# A nanobody against toluene monooxygenase

The target was a toluene monooxygenase sequence, possibly a single domain, from a SAR202 cluster bacterium. The site combined hydrophobic strand residues with a neighboring helix and loops.

Target sequence: MADFPLAVLLQGDYGYKVVVVDDQDTMANVILKAREQLEGVLVKKAPKDTEFKIRVQGEEEMLPENLTVKAAKFKELESVQILRVNSS

Starting nanobody: QVQLQESGGGLVQAGDSLRLSCAASGRTFSLYSMGWFRQAPGKEREFVAASKLFTNPPDSVKGRFTISRNNAKNTVYLQMNSLKPEDTAVYYCVALVPILPPGLPPNVYEIYWGQGTQVTVSS

Backbone model:
């Protein structure tokens, strides 16, 4: 396993933050790690049952929850957006 | 707010060496994770070297480029040896600055980029 820095835009933040994850983390793990580090500190904490999805910046399709960072073949500091579902 | 200033770029010939410097503002420089990226025309920005947090450098620079730092001078360096025309790019200094207070291992950083310095390697 290896540390992997991602540039993350969590919905509600004003800009990208670098979150360190593991190359074996799934997209579900990445979302949890990003929220754990950013909510309540930099971004308003979402309601308890809020669902999030993740996508690469500039792409419309959300990434599968069980896809790993390594399998996604992210480049160093890949820009990803973590977005609420059903927030409208 | 961290300001980064690169210097040392220029025009060199294949086989030459060049050392880039990046001076950073701030009193907590020793806590920053410093690195270098480059972007050639028509290509995506790519990782070159870092003191921590990043994976191994790409094969194209492996063994030729070395990062070092001087905390007393708030400066990080990139030593580039055996330069090739393929190394022609804008080189950017990057600083990852911990957001959380000291005393906990940080997993979240603010990212700051320098303006870049041009390196051109003629054949």
């Amino acid at each position: 396993m290896a540390d992997f820095p991602l540039a993350v835009l969590l919905q509600g933040d004003y800009g990208y933050k670098v979150v360190v994850v593991d190359d074996q983390d799934t997209m579900a793990n990445v979302i949890l790690k990003a929220r754990e580090q950013l909510e309540g500190v930099l971004v308003k904490k979402a309601p308890k049952d809020t669902e999030f999805k993740i996508r690469v910046q500039g792409e419309e399709e959300m990434l599968p929850e069980n896809l790993t960072v390594k399998a996604a073949k992210f480049k160093e500091l890949e820009s990803v957006q973590i977005l609420r579902v059903n927030s409208s | 707010q961290v300001q980064l200033q690169e210097s040392g770029g220029g025009l060199v010939q294949a086989g030459d060496s060049l050392r880039l410097s990046c001076a950073a503002s701030g009193r907590t420089f020793s806590l920053y994770s410093m690195g270098w990226f480059r972007q050639a025309p028509g290509k995506e920005r790519e990782f070159v070297a870092a003191s921590k947090l990043f994976t191994n450098p790409p094969d194209s620079v492996k063994g030729r480029f070395t990062i070092s730092r001087n905390n007393a001078k708030n400066t990080v360096y990139l030593q580039m040896n055996s330069l090739k025309p393929e190394d022609t790019a804008v080189y950017y200094c990057v600083a990852l600055v911990p957001i959380l207070p000291p005393g906990l291992p940080p997993n979240v950083y603010e990212i700051y980029w320098g303006q870049g310095t041009q390196v051109t390697v003629s054949s």

Residues were numbered sequentially along each chain, not by an antibody scheme. At the start, the binder's CDR3 paired backbone to backbone with the target strand at V18 and V20, while CDR2 and the framework covered target E76 and L77. All structures and binding changes came from a computational model of the interface and were not measured. Each mutant carried binder replacements made in the working design, the best sequence up to that point.

## CDR3 and the target strand

I99A+V108S changed an isoleucine resting against target K17 and L42 and a valine against target Q37. The calculation strongly disfavored the mutant. It could not be placed reliably on the target, possibly because both replacements removed hydrophobic surface that seated the loop.

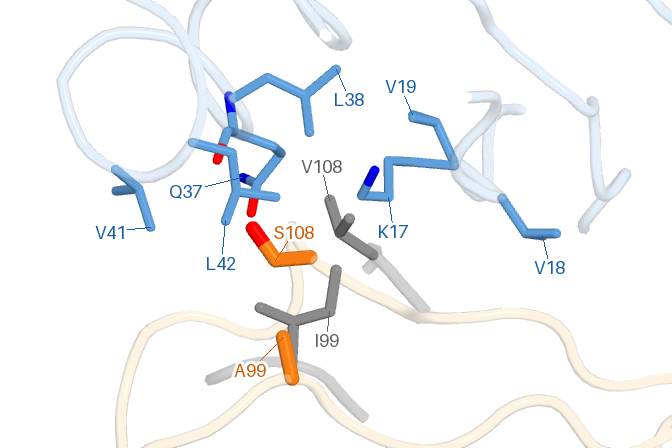
I99A+V108S is overlaid on the earlier pose near target K17, Q37 and L42, with old side chains gray, new ones orange and target residues blue. Each close-up shows one of several predicted models, with close polar atoms joined by dashes; the text follows the consensus of the predictions, so the two can differ.

In N107Y+V108T+Y109F, binder N107 and Y109 had made backbone hydrogen bonds to target V20 and V18, respectively. Y109 also lay against both valines, while N107 and V108 touched target Q37. The modelled interface deteriorated, and its geometry became uncertain. Side chains may have mattered even in this backbone-paired stretch.

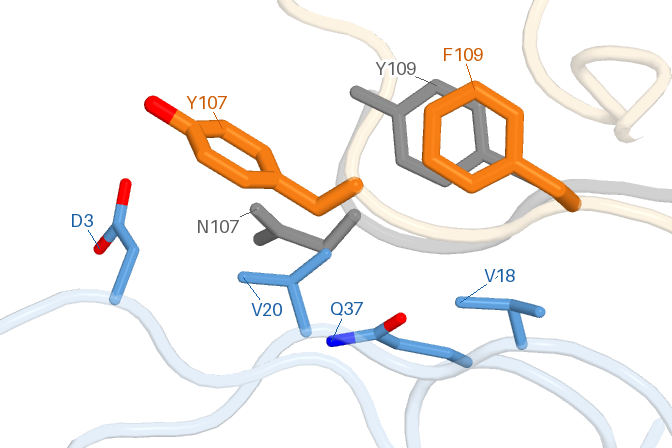
N107Y and Y109F are shown with target D3, V18, V20 and Q37.

L96T+L100T replaced one leucine that contacted target V18 and another that grazed target Q37 and V41. Predicted binding was essentially unchanged, and the mutant was not kept. T96 made no lasting contact, T100 only brushed target Q37, and binder F37, F47 and T55 lost their packing against target E76. Neither leucine appeared essential.

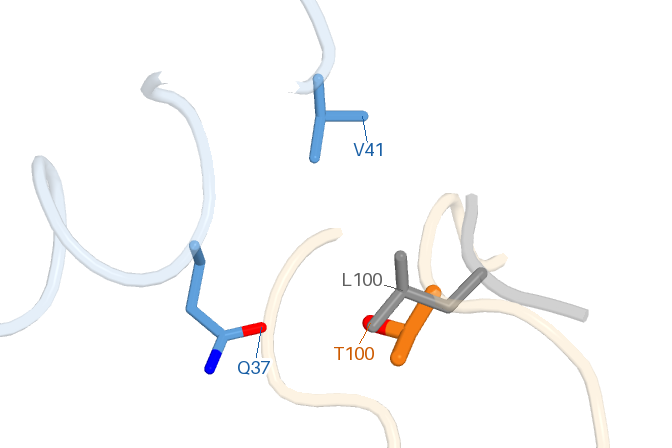
L100T appears beside target Q37 and V41.

L53P+Y109G altered a CDR2 leucine in faint contact with target D3, P5 and V20, along with the tyrosine over target V18 and V20. By the model, this mutant was less likely to bind. No dependable arrangement emerged. Glycine may have loosened the paired strand, or proline may have distorted CDR2.

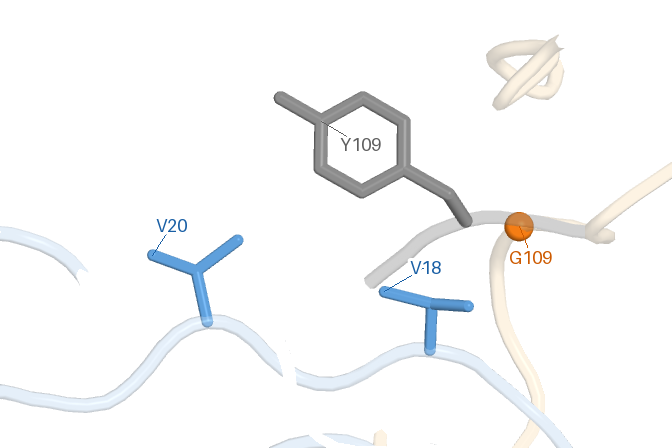
Y109G is laid onto the earlier pose beside target V18 and V20.

For L96R+N107V, the original leucine met target V18, and the asparagine met target V20 and Q37. The modelled interface deteriorated sharply, leaving the binder's position unresolved. A long, charged arginine could have been hard to accommodate beside target V18, although its effect was not isolated.

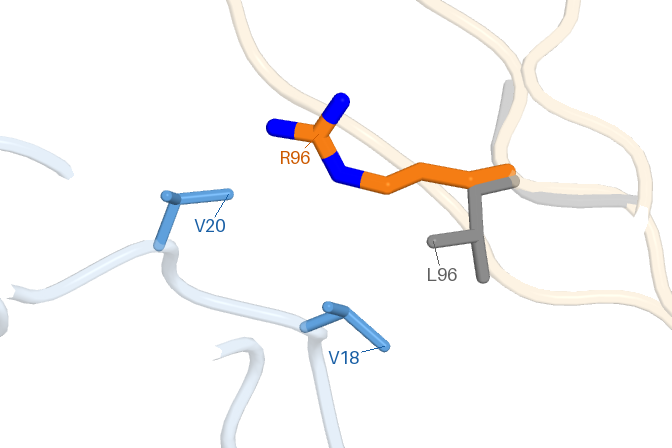
L96R is superimposed on the earlier pose with target V18 and V20.

## CDR2 and the target's N-terminal strand

L53G+T55G+L100P replaced two lightly engaged leucines and T55, which touched target F4 and hydrogen-bonded to target E76. The calculation favored the mutant, and it became the working design. G55 formed a backbone hydrogen bond with target D3, G53 stayed in light contact, and P100 had no stable partner. Binder V108 gained contact with target K17, while Y109 lost its packing on target V18. The glycines may have let CDR2 approach the target backbone, but no replacement could be credited alone.

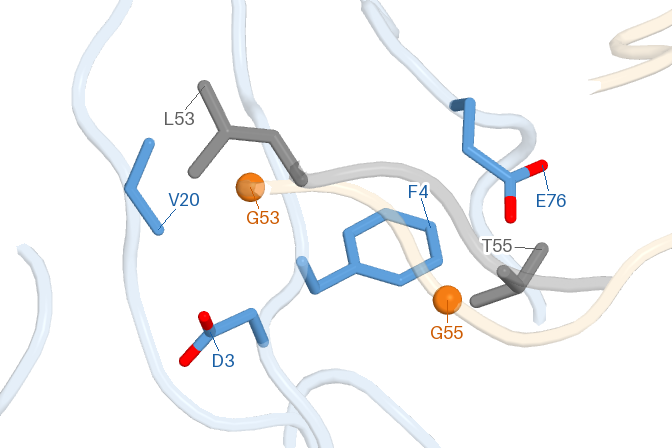
T55G and L53G are shown among target D3, F4, V20 and E76.

G53V+L96V+N107D changed the glycine skimming the target's N-terminal strand, the leucine on target V18 and the asparagine at target V20 and Q37. The model rated binding much less likely and gave no trustworthy placement. Valine at 53 might have crowded CDR2, and aspartate might have been repelled by target E36.

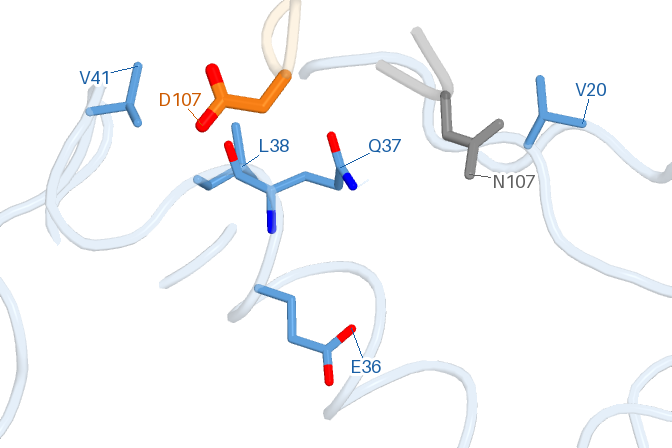
N107D is mapped onto the earlier pose near target V20, E36 and Q37.

Before F54M+G55D, the binder's phenylalanine sat against target P5, E76 and L77, and its glycine bonded to the backbone of target D3. The pair was heavily disfavored by the calculation. New contacts could not be assigned with confidence. Plausible costs were the lost aromatic ring and a negative charge near target D3 and E76.

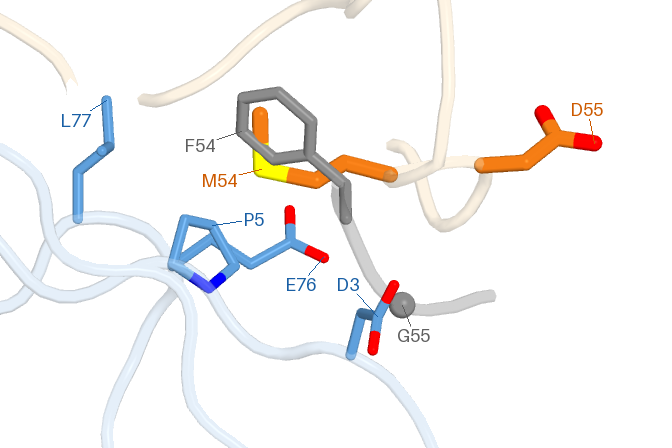
F54M+G55D is drawn with target D3, P5, E76 and L77.

## CDR3 and the target helix

P57G+P101K replaced prolines in CDR2 and CDR3, neither in sustained contact with the target. The modelled interface improved, and both replacements were carried forward. G57 remained unengaged, but K101 hydrogen-bonded to the backbone of target E36 and E39 and lay along target Q37 and V41. Lysine suits the exposed carbonyls at a helix end, which suggested a reason for the gain, though G57 could also have contributed.

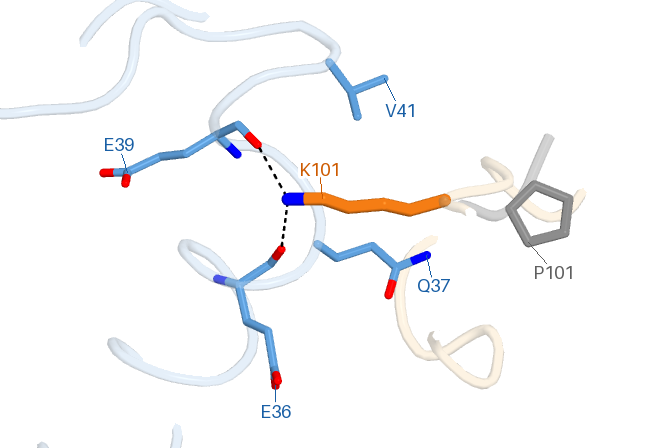
P101K is shown with target E36, Q37, E39 and V41.

L104K+N107Y+I111F involved a leucine against target E36 and Q37, the asparagine paired with target V20, and an isoleucine spanning target V18 and L77. Predicted binding fell steeply. Y107 kept its backbone bond and added contacts to target K33, E36 and Q37, but K104 scarcely reached target E36 and F111 lost target L77. Binder G55 also lost its bond to target D3, and F37 and F47 their packing on target E76. The larger rings may have shifted the binder, at a cost the new contacts did not repay.

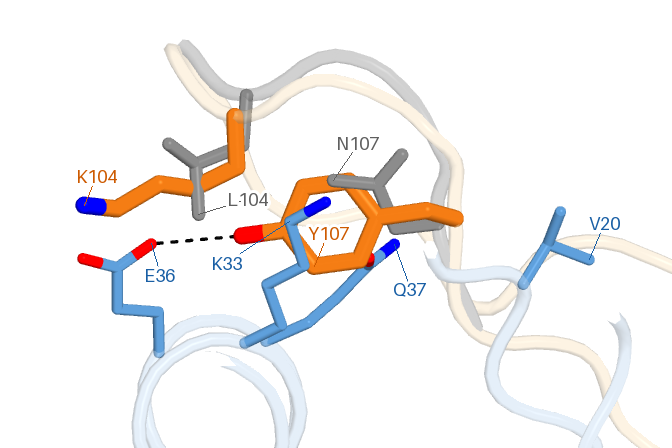
N107Y and L104K appear with target V20, K33, E36 and Q37.

I99L+K101R+L104I made conservative changes to the residues meeting target K17 and L42, the helix end, and target E36 and Q37, respectively. By the model, the mutant was far less likely to bind. L99 lost target L42, R101 bonded to the backbone of target Q37 in place of E39, and I104 only grazed target Q37. The salt bridge from binder E110 to target K17 also disappeared. Exact side-chain shape seemed to matter along this loop.

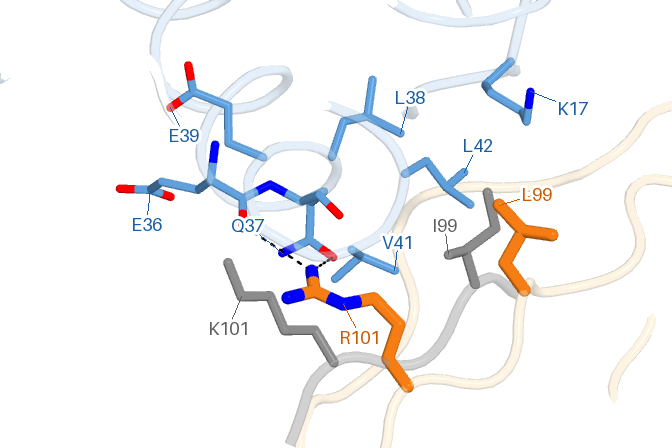
K101R and I99L are shown near target K17, E36, Q37, E39 and L42.

G53E+L96V+L104F changed residues lying near target D3, on target V18, and against target E36 and Q37, respectively. A large deterioration of the modelled interface followed, with no reliable binding geometry. Repulsion between glutamate and target D3 was one possible cause, and the bulk of phenylalanine another.

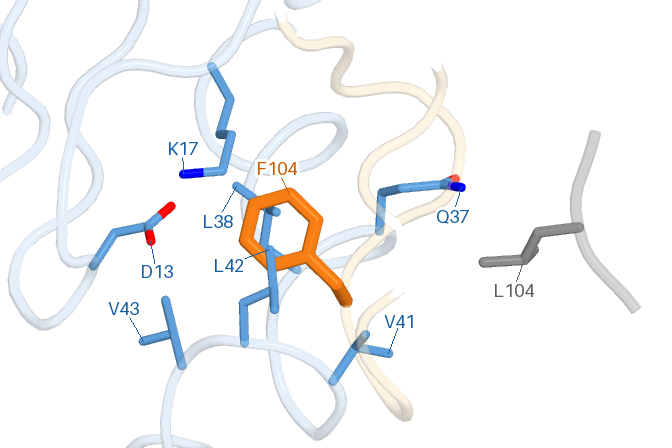
L104F is overlaid on the earlier pose near target K17, Q37, L38, V41 and L42.

## The paired strand and its flanks

N107D+Y109F+E110D altered the residues paired with target V20 and V18, plus a glutamate that hydrogen-bonded to target Y14 and formed a salt bridge with target K17. The calculation strongly disfavored this combination. The predicted complex was too uncertain for contacts to explain the loss.

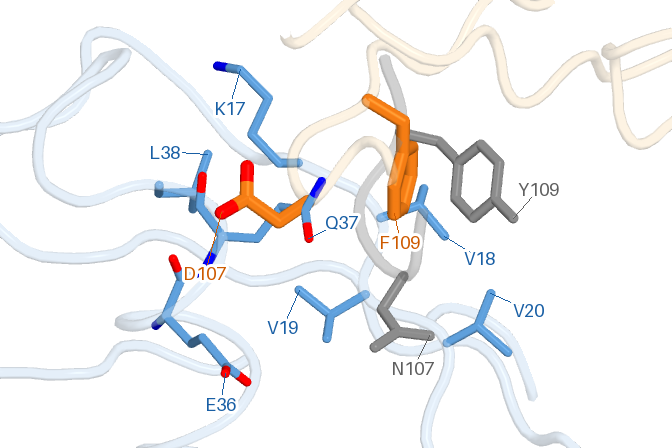
Y109F and N107D are laid onto the earlier pose beside target K17 to V20 and E36 to L38.

In F54L+I99L+Y109F, the old residues contacted target P5, E76 and L77 (F54), target K17 and L42 (I99), and target V18 and V20 (Y109). The modelled interface became much poorer. L54 retained only target P5, L99 retained only target K17, and binder V108 lost its contact with that lysine. F109 kept its backbone bond and covered both target valines, so reduced packing at 54 and 99 seemed the likelier cause.

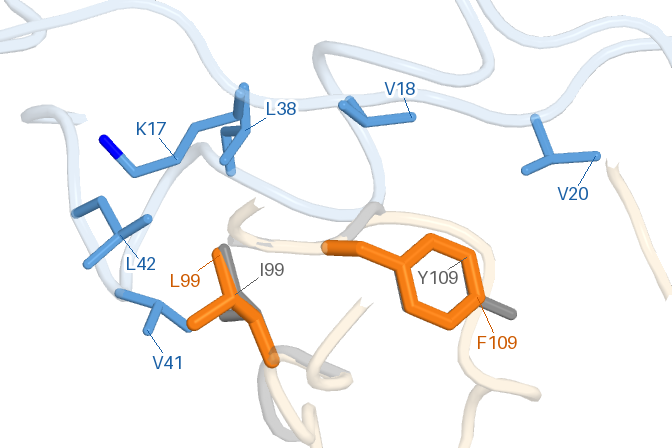
Y109F and I99L are drawn with target K17, V18, V20 and L42.

G53K+N107S replaced the glycine close to target D3, F4, P5 and V20 and the asparagine paired with target V20. Binding became less likely by the model. S107 preserved the pairing and hydrogen-bonded to target Q37, K53 only brushed target D3 and V20, and binder V108 lost target K17. Lysine formed no salt bridge and may have restricted a loop better served by glycine.

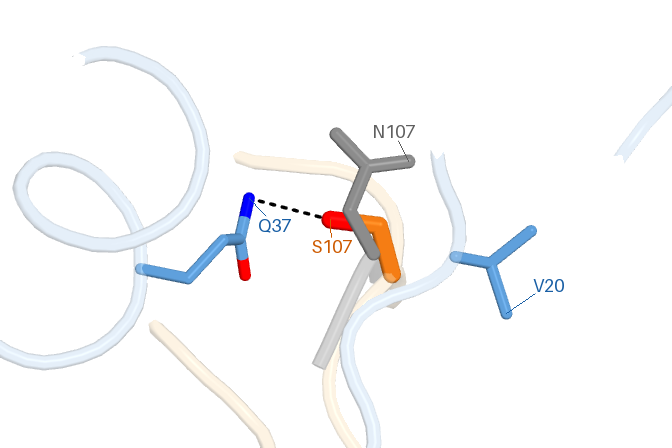
N107S appears beside target V20 and Q37.

S30N+E110S changed a CDR1 serine with no persistent contact and the glutamate engaged with target Y14 and K17. The mutant was favored by the calculation and became the working design. Neither new residue held a steady contact, while binder N107 gained a backbone hydrogen bond to target Q37. The salt bridge was evidently dispensable in the model. CDR3 may have settled better without the glutamate, but the contacts did not fully explain the gain.

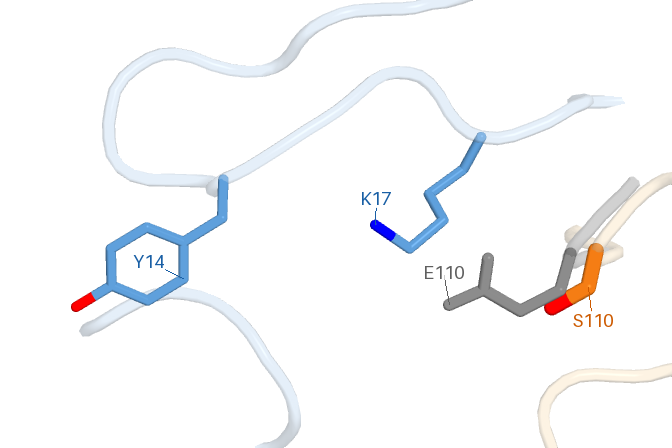
E110S is shown with target Y14 and K17.

## The whole interface

The best design carried S30N+L53G+T55G+P57G+L100P+P101K+E110S. Its interface was confidently predicted, and the calculation favored it far above the start.

Final nanobody: QVQLQESGGGLVQAGDSLRLSCAASGRTFNLYSMGWFRQAPGKEREFVAASKGFGNGPDSVKGRFTISRNNAKNTVYLQMNSLKPEDTAVYYCVALVPIPKPGLPPNVYSIYWGQGTQVTVSS

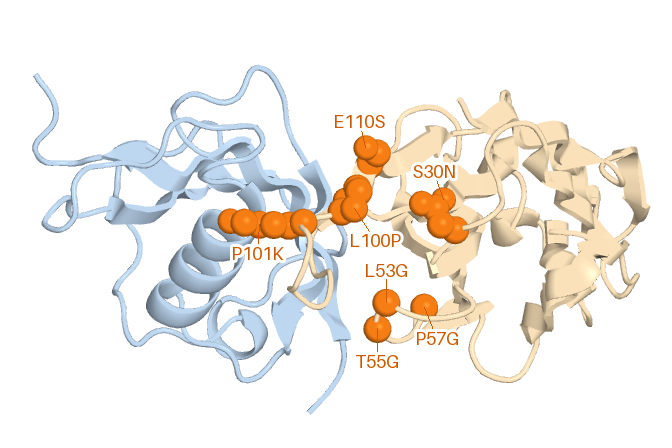
The final complex is shown with the target pale blue, the binder pale orange and side chains that differ from the start as orange spheres.

The predictions favored a binder that recognized the target's backbone and packed hydrophobic side chains around those bonds. Binder N107 and Y109 paired with target V20 and V18, a glycine-rich CDR2 reached target D3 through G55, and lysine at 101 met the helix end at target E36 and E39.

The preferred packing used an aromatic F54 against target P5, E76 and L77, branched I99 and V108 around target K17, L104 on the helix, and I111 between target V18 and L77. Framework F37, F47 and W113 covered the target's E76 and L77 patch, and E44 formed a salt bridge with target K75, though these were never varied. Position 110 needed no charge, and 96 tolerated threonine.

The calculation disfavored mutants that put larger side chains at 53 or 55, placed acids near the target's acidic residues, removed the ring at 54, or reshaped I99, L104, N107 or Y109, even conservatively. Because every mutant combined replacements, these preferences for individual positions remained inferences.